The starting design was a 70-residue helical minibinder that lay with its first and third helices across the strands of its target, a HotDog ACOT-type domain-containing protein. All structures and outcomes here were computed rather than measured, so every statement about binding is a prediction from a modelled interface.

Target sequence: MLDFKPVEYSQTTLTELMIPSYSNFGGKIHGGIILSLMDKVAYVCAAKHSDGYCITASIDVVDFLAPVEVGELVSLMASVNYVGNTSMIIGIKVVSENLKTHTIKHTNTSYFTMVAIGDNHKPKQVPGLILKSEEDVRRFAQGLNRKNLKSEYKRNEASLKENYNNENCLITLKNERCKVAVATD

Starting binder: DDDDDDDMENAKKTLEMYAKYKKEIEERGITTEDELEKFYEEMKAKVSPDLHLQLYNAFRLLRFYLQEQQ

Folding the sequences together gives this model.
Amino acid sequence: MLDFKPVEYSQTTLTELMIPSYSNFGGKIHGGIILSLMDKVAYVCAAKHSDGYCITASIDVVDFLAPVEVGELVSLMASVNYVGNTSMIIGIKVVSENLKTHTIKHTNTSYFTMVAIGDNHKPKQVPGLILKSEEDVRRFAQGLNRKNLKSEYKRNEASLKENYNNENCLITLKNERCKVAVATD
Amino acid sequence: DDDDDDDMENAKKTLEMYAKYKKEIEERGITTEDELEKFYEEMKAKVSPDLHLQLYNAFRLLRFYLQEQQ
């Protein structure tokens, strides 16, 4: 019976050197490379916690705070912040190290919601979390808060869609940097 | 419940895609990673962008499936 696991059990770090082929048109590392690495470490972290296959249900990627340069060493640190019944929120912190100066910069933080999948190809229950530190407690509370805010945002979007009409949209947009060119008959 | 309904719906769509395309790769005789990647790109061009995350995840499951067949 896998009732609960400590956060440390599944914590996973992926480290990779940023080679020239990863760079985009402007010479910075392509954000898609970083996203792919985050997906991998989120999967491993979630699979370790749940003892099985996991799929990504949603991604909340924070803006990249600093560019990643060719030649830097990127570390992606994943931990399970919050667990639901069959789902887990994986927090991923990404840092980049300049190997000449040994300076480290925080490039981004992202949150992957992963769902554990059983052998019957249906969601399966995941172990709970043992919160051993104030940091563990804070991360769990923040994960719960993010989940609740996501639900509230979706309700607000549905309400706006339901209540929007041409006249309301035009009033709302009066002082915005757009021109409404929709033809009406 | 403790799981977000939209996350669970996304997961269900992923599993439905997995089951559908598993049958199709078996019918087409797809057995290699290269063949699967070509099939993925074919389906990506046909599937709504709104479902591309689910498609990506379904094909990740298909890659595991093919590896188990080896």
């Amino acid at each position: 019976m896998l009732d609960f696991k400590p956060v440390e059990y599944s914590q996973t770090t992926l480290t990779e050197l940023m080679i020239p082929s990863y760079s985009n048109f402007g010479g910075k590392i392509h954000g898609g490379i970083i996203l792919s690495l985050m997906d991998k470490v989120a999967y491993v972290c979630a699979a370790k916690h749940s003892d099985g296959y996991c799929i990504t249900a949603s991604i909340d990627v924070v803006d990249f705070l600093a560019p990643v340069e060719v030649g830097e060493l990127v570390s992606l640190m994943a931990s399970v912040n919050y667990v639901g019944n069959t789902s887990m929120i994986i927090g991923i912190k990404v840092v980049s190290e300049n190997l000449k100066t040994h300076t480290i910069k925080h490039t981004n933080t992202s949150y992957f919601t992963m769902v554990a999948i059983g052998d019957n190809h249906k969601p399966k229950q995941v172990p709970g979390l043992i919160l051993k530190s104030e940091e563990d407690v804070r991360r769990f509370a923040q994960g719960l808060n993010r989940k609740n805010l996501k639900s509230e945002y979706k309700r607000n979007e549905a309400s706006l869609k339901e209540n929007y009409n041409n006249e309301n949209c035009l009033i709302t947009l009066k002082n915005e940097r757009c021109k409404v060119a929709v033809a009406t008959d | 419940d403790d799981d977000d309904d939209d996350d669970m719906e996304n997961a269900k769509k992923t599993l439905e895609m997995y089951a559908k395309y598993k049958k199709e790769i078996e019918e087409r005789g797809i057995t290699t990673e290269d063949e699967l990647e070509k099939f993925y790109e074919e389906m990506k061009a046909k599937v709504s962008p709104d479902l591309h995350l689910q498609l990506y995840n379904a094909f990740r499951l298909l890659r595991f499936y093919l590896q188990e067949q080896q």

At the binder's acidic N-terminus, D3 hydrogen-bonded to the target loop from N85 to S87, D4 and D6 paired with target K154, and D7 paired with target K150. Binder M8, A11, T14 and L15, along helix 1, covered a hydrophobic patch formed by target I55, V115, I117 and P123. From helix 3, N57 hydrogen-bonded to the backbone of target T56, R60 formed a salt bridge with target D39, and F64 leaned on target Y43 and Y53. Each step was made on the working design, the best one up to that point.

The first step was A11P, and this form of the binder was predicted to grip the target less tightly. The alanine had rested against target I55 and V115, whereas the proline variant could not be placed reliably. Proline lacks a backbone amide hydrogen and probably disturbed helix 1 where it met the target.

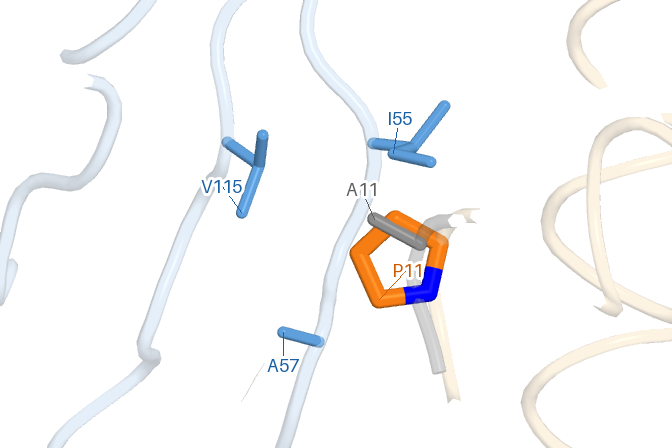
A11P beside target I55, A57 and V115, with the old side chain gray, the new one orange and target residues blue. Only one of the repeated predictions is pictured each time, with dashes for its possible hydrogen bonds; only those that persist from model to model count as bonds in the text.

N57Q was computed to be strongly favorable for binding and was carried forward. Like the asparagine, the glutamine lay against target I55 and T56 and hydrogen-bonded to the T56 backbone, while binder Y56 lost its hold on target D39. An extra methylene may have let the amide sit more comfortably, but the contacts did not explain so large a gain.

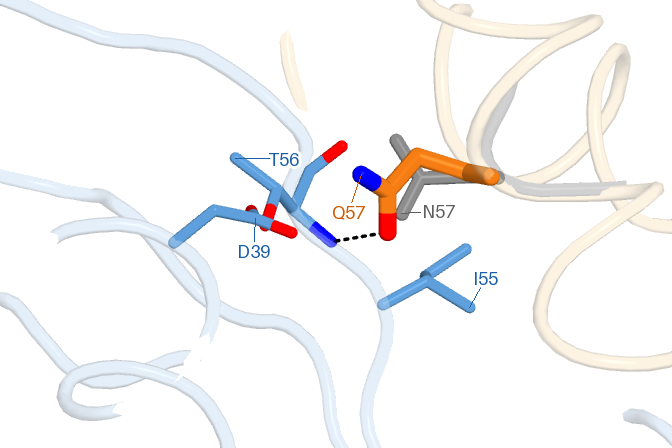
N57Q with target D39, I55 and T56.

With L53R and F64Y together, the binder likely ranked far below the working design. Binder L53 had only grazed target T56, A57 and S58, and the arginine merely brushed target L35, D39 and I59. The tyrosine made no lasting contact, giving up the phenylalanine's packing against target Y43 and Y53. That loss was a plausible cause, though the two substitutions could not be separated.

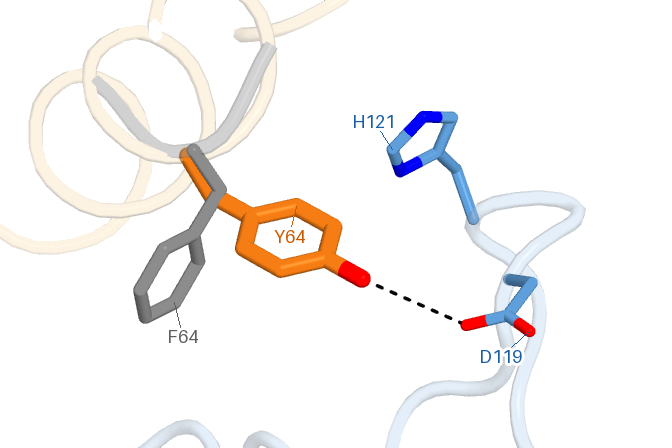
F64Y near target D119 and H121, with the old binder laid onto the new pose.

Following R60Y, predicted binding was sharply reduced. The arginine had paired with target D39 while lying against target Y43, and with tyrosine no dependable binding mode emerged. An aromatic ring could in principle supply packing, but not the positive charge that suits an aspartate.

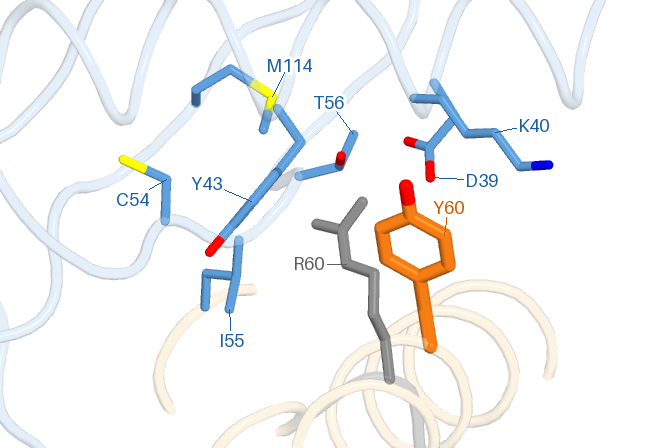
R60Y among target residues including D39, K40, Y43 and C54.

The R60A form was expected to hold the target far less tightly. Alanine was too short to reach target D39 or Y43 as arginine had, and the binder's placement became uncertain. Since a small residue fared as poorly as a bulky one, the loss of arginine's interactions seemed a better explanation than crowding.

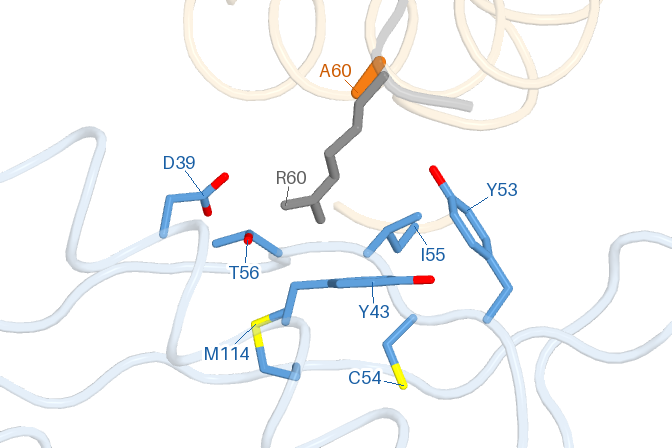
R60A with target D39, Y43, Y53 and their neighbors.

Q57K was highly unfavorable for modelled binding. The glutamine had fitted against target I55 and T56, bonding to the latter's backbone, and the lysine variant found no convincing seat. An amide can both donate and accept hydrogen bonds along a strand, whereas lysine only donates and brings a charge that was probably costly to bury.

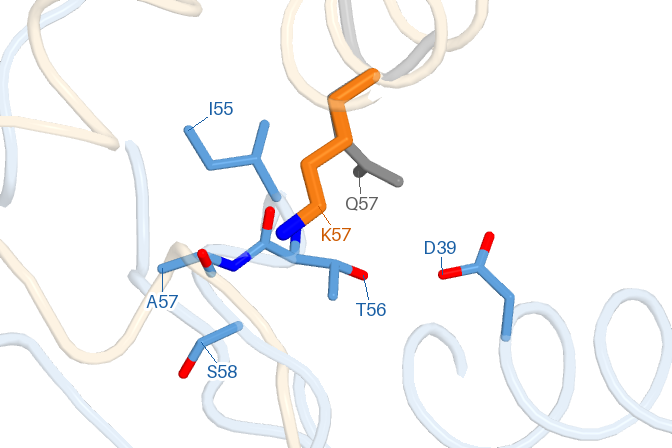
Q57K laid onto the earlier design's pose, beside target D39 and I55 through S58.

With D6S and R60Q, the design was predicted to rank below the working design as a binder. The serine still touched target K154 but could not form the aspartate's salt bridge. The glutamine left target D39 and Y43 and only skimmed target Y53, and binder F64 also came away from target Y43. Losing either charge pair could have contributed.

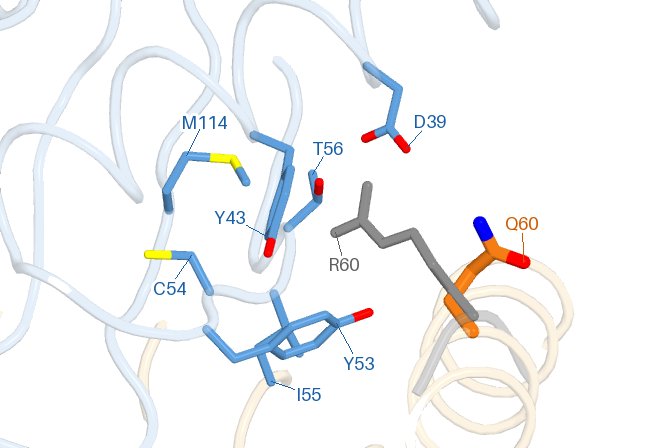
R60Q amid target residues including D39, Y43 and Y53.

Following M8L and A11V, computed binding was enhanced, and both entered the working design. Binder M8 had touched target V115 and P123, and the leucine kept only P123. Binder A11, which at this stage touched just target V115, became a valine that also reached target I55 and A57. Elsewhere, binder L15 shifted from target I117 to I55, binder L61 left target I55, and binder E68 lost its hydrogen bond to target Y53. Valine's branches plausibly filled the hydrophobic patch better, although the gain belonged to the pair.

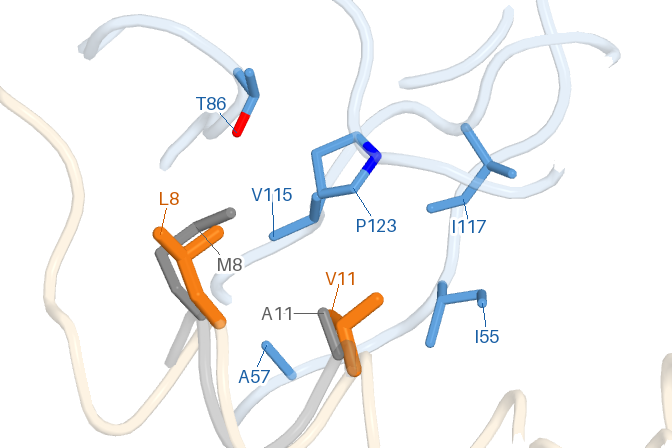
A11V and M8L with target residues including I55, A57, V115 and P123.

The L61R form was predicted to grip the target more tightly and became the working design. The leucine had simply rested on target Y53. The arginine kept that contact and added a backbone hydrogen bond with the same residue and a hydrogen bond to target H121, while binder L15 regained target I117. This spot appeared to suit a side chain with a hydrocarbon stem for packing and a polar tip.

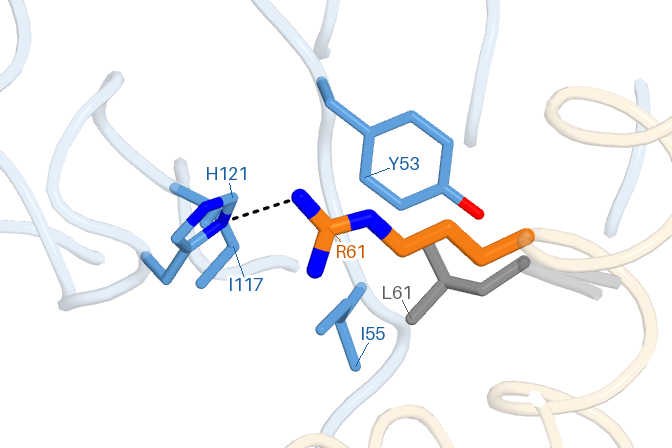
L61R with target Y53, I55, I117 and H121.

D3G was strongly unfavorable for predicted binding. The aspartate had hydrogen-bonded to the backbone of target N85, T86 and S87 and to the T86 and S87 side chains, while glycine held no stable contact. Binder D2 left target G84 and took up some of those bonds, and binder D7 and R60 lost contact with target T113 and Y53, respectively. A neighboring aspartate apparently could not stand in for the original anchor.

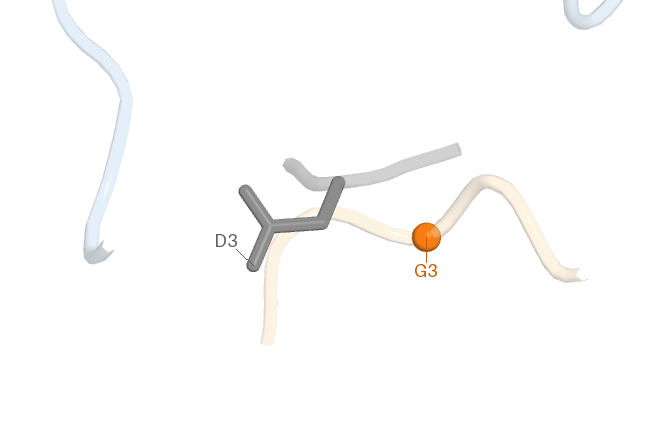
D3G, with the old binder laid onto the new pose and no target residue close enough to draw.

With Y40E, the binder likely ranked alongside the working design, which kept its tyrosine. This position lay in helix 2, and neither side chain engaged the target steadily, which probably explained the tolerance. Binder L53 gained contact with target S58 and binder L15 lost target I117, to no evident net effect.

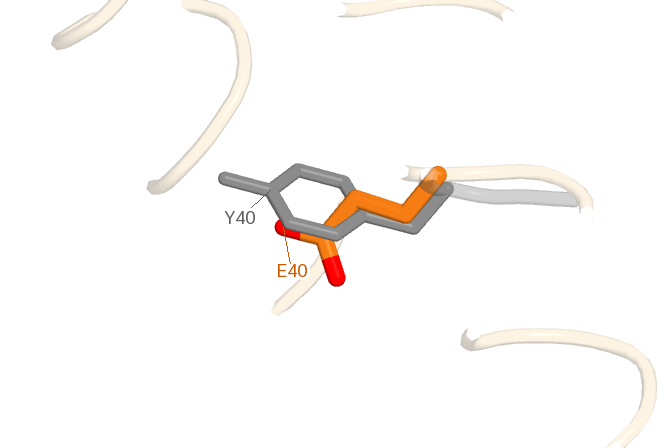
Y40E, with no target residue near enough to be shown.

Following D6Y and R60T, modelled binding fell steeply. The pair removed the charges that had bridged binder D6 to target K154 and binder R60 to target D39. The arginine had also packed against target Y43 and hydrogen-bonded to target Y53 and the C54 backbone. The variant had no trustworthy placement, as with the earlier single replacements of R60, though the new tyrosine may have shared the blame.

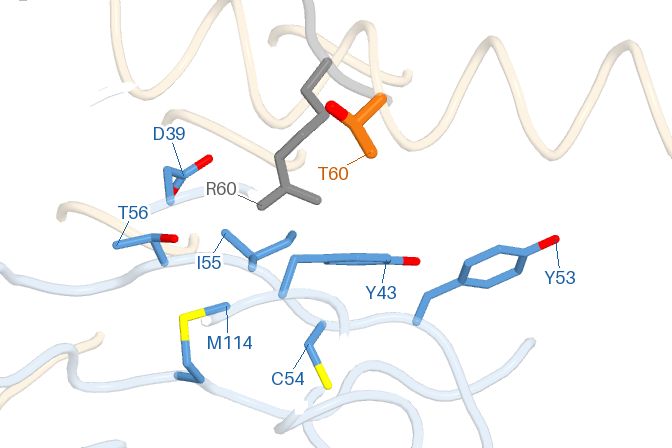
R60T with target residues including D39, Y43, Y53 and C54.

The L53I form was expected to grip the target less tightly. The leucine had lightly brushed target T56, A57 and S58, and the isoleucine brushed only T56. Such faint contacts explained little, although isoleucine branches close to the backbone and may have suited helix 3 less well.

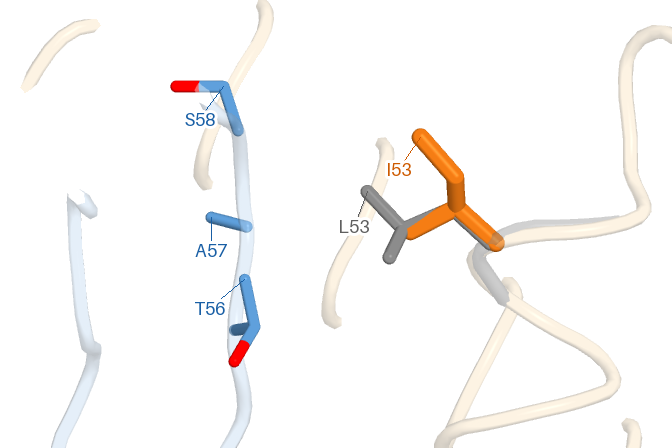
L53I beside target T56, A57 and S58.

R60P was computed to be very unfavorable for binding. Proline kept none of the arginine's contacts with target D39, Y43, Y53 and C54. Binder Y56 also left target D39, binder R61 lost its backbone bond with target Y53, and binder L15 left target I117, although binder L8 gained target P123. Distortion of helix 3 may have compounded the loss of the side chain.

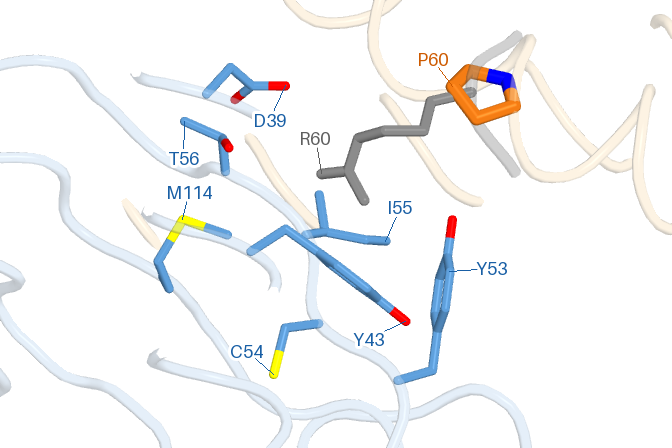
R60P near target D39, Y43, Y53, C54 and adjacent residues.

With D6E, predicted binding ranked level with that of the working design, and the aspartate stayed. The glutamate preserved both the packing and the salt bridge with target K154, presumably because a flexible lysine can accommodate an acid of either length.

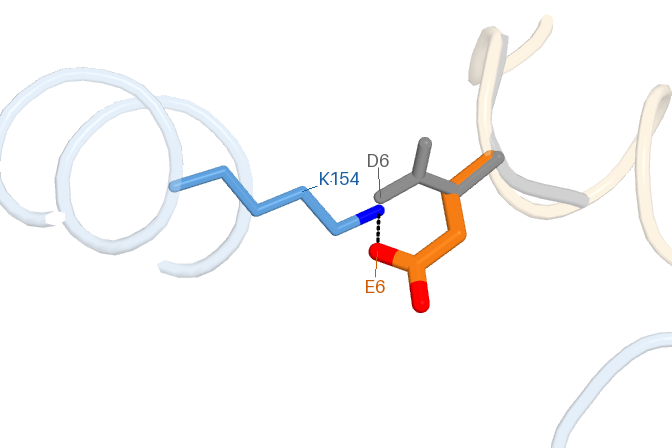
D6E beside target K154.

Following D1F and D7E, predicted binding was greatly reduced. Binder residue 1 remained marginal, grazing target K147 as aspartate and target N85 as well as phenylalanine. The glutamate retained the aspartate's contacts with target A57, S58, T113 and K150, salt bridge included. However, binder D2 and D3 stopped packing against target N85, and D3 lost its bond to the target S87 backbone, while binder Y56 gained a hydrogen bond to target D39. Either the longer acid or the new ring could have nudged the N-terminus out of position.

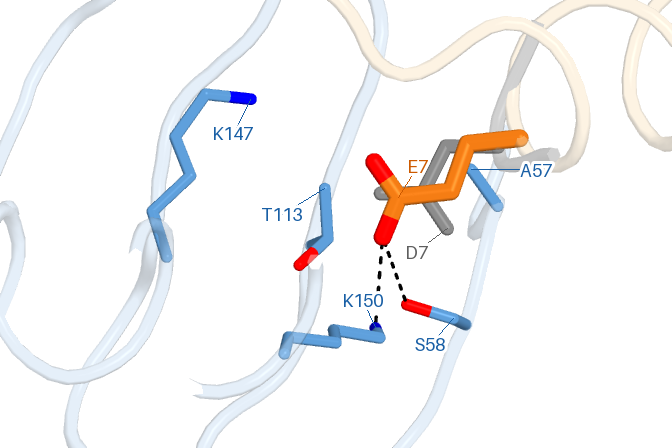
D7E with target A57, S58, T113, K147 and K150.

D3N was highly unfavorable for computed binding. Asparagine kept the hydrogen bonds to the side chains of target T86 and S87 but lost the packing and the bonds to that loop's backbone. Farther away, binder D7 left target T113, and binder R60 and R61 lost hydrogen bonds with target Y53. Since asparagine is nearly the same shape as aspartate, this suggested that the loop's backbone amides needed a carboxylate.

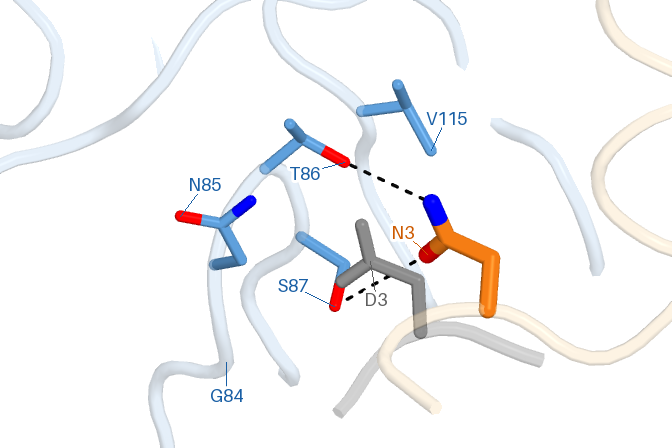
D3N with target G84, N85, T86, S87 and V115.

With D7K, the binder likely ranked far below the working design. The aspartate had nestled against target A57 and T113, hydrogen-bonded to target S58 and paired with target K150, whereas the lysine variant could not be positioned with any assurance. A longer, positive side chain probably fitted poorly there and was repelled by the target lysine.

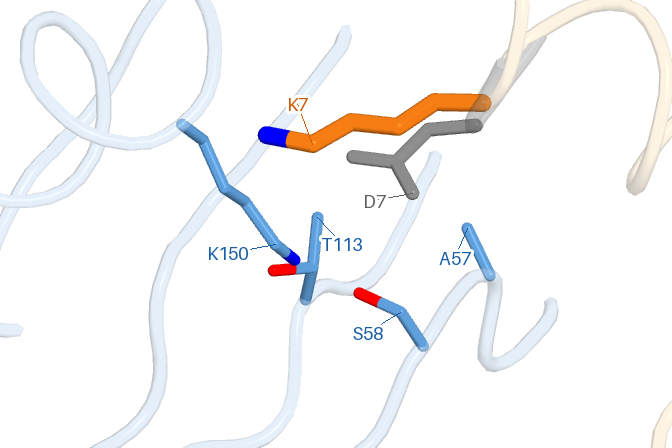
D7K with target A57, S58, T113 and K150.

The best design overall carried M8L, A11V, N57Q and L61R. It was predicted to bind far better than the starting design, and its interface was modelled with confidence.

Final binder: DDDDDDDLENVKKTLEMYAKYKKEIEERGITTEDELEKFYEEMKAKVSPDLHLQLYQAFRRLRFYLQEQQ

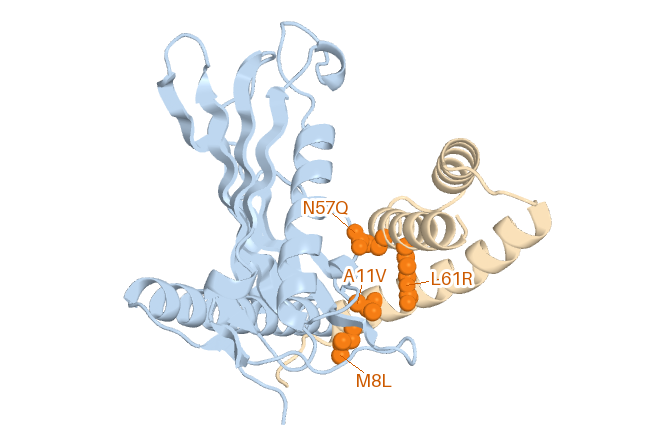
The whole final complex, with the target pale blue, the binder pale orange and the side chains that differ from the start as orange spheres.

Taken together, the predictions favored a binder with an acidic N-terminus: aspartate at position 3 for the target's N85 to S87 loop, aspartate at 7 for target S58 and K150, and either acid at 6 for target K154. Over the hydrophobic patch around target I55 and V115, they preferred valine at 11 together with leucine at 8. On helix 3 they favored glutamine at 57, which in the final model hydrogen-bonded to target D39 as well as T56, arginine at 60 for target D39 and Y43, and arginine at 61 for target Y53 and H121. Binder L53 did better than isoleucine, and F64 seemed worth keeping against the target's tyrosines, though it was never changed alone. The predictions argued against proline in the contacting helices, lysine at binder position 7 or 57, removal of the charge at 3, and every replacement tried for R60.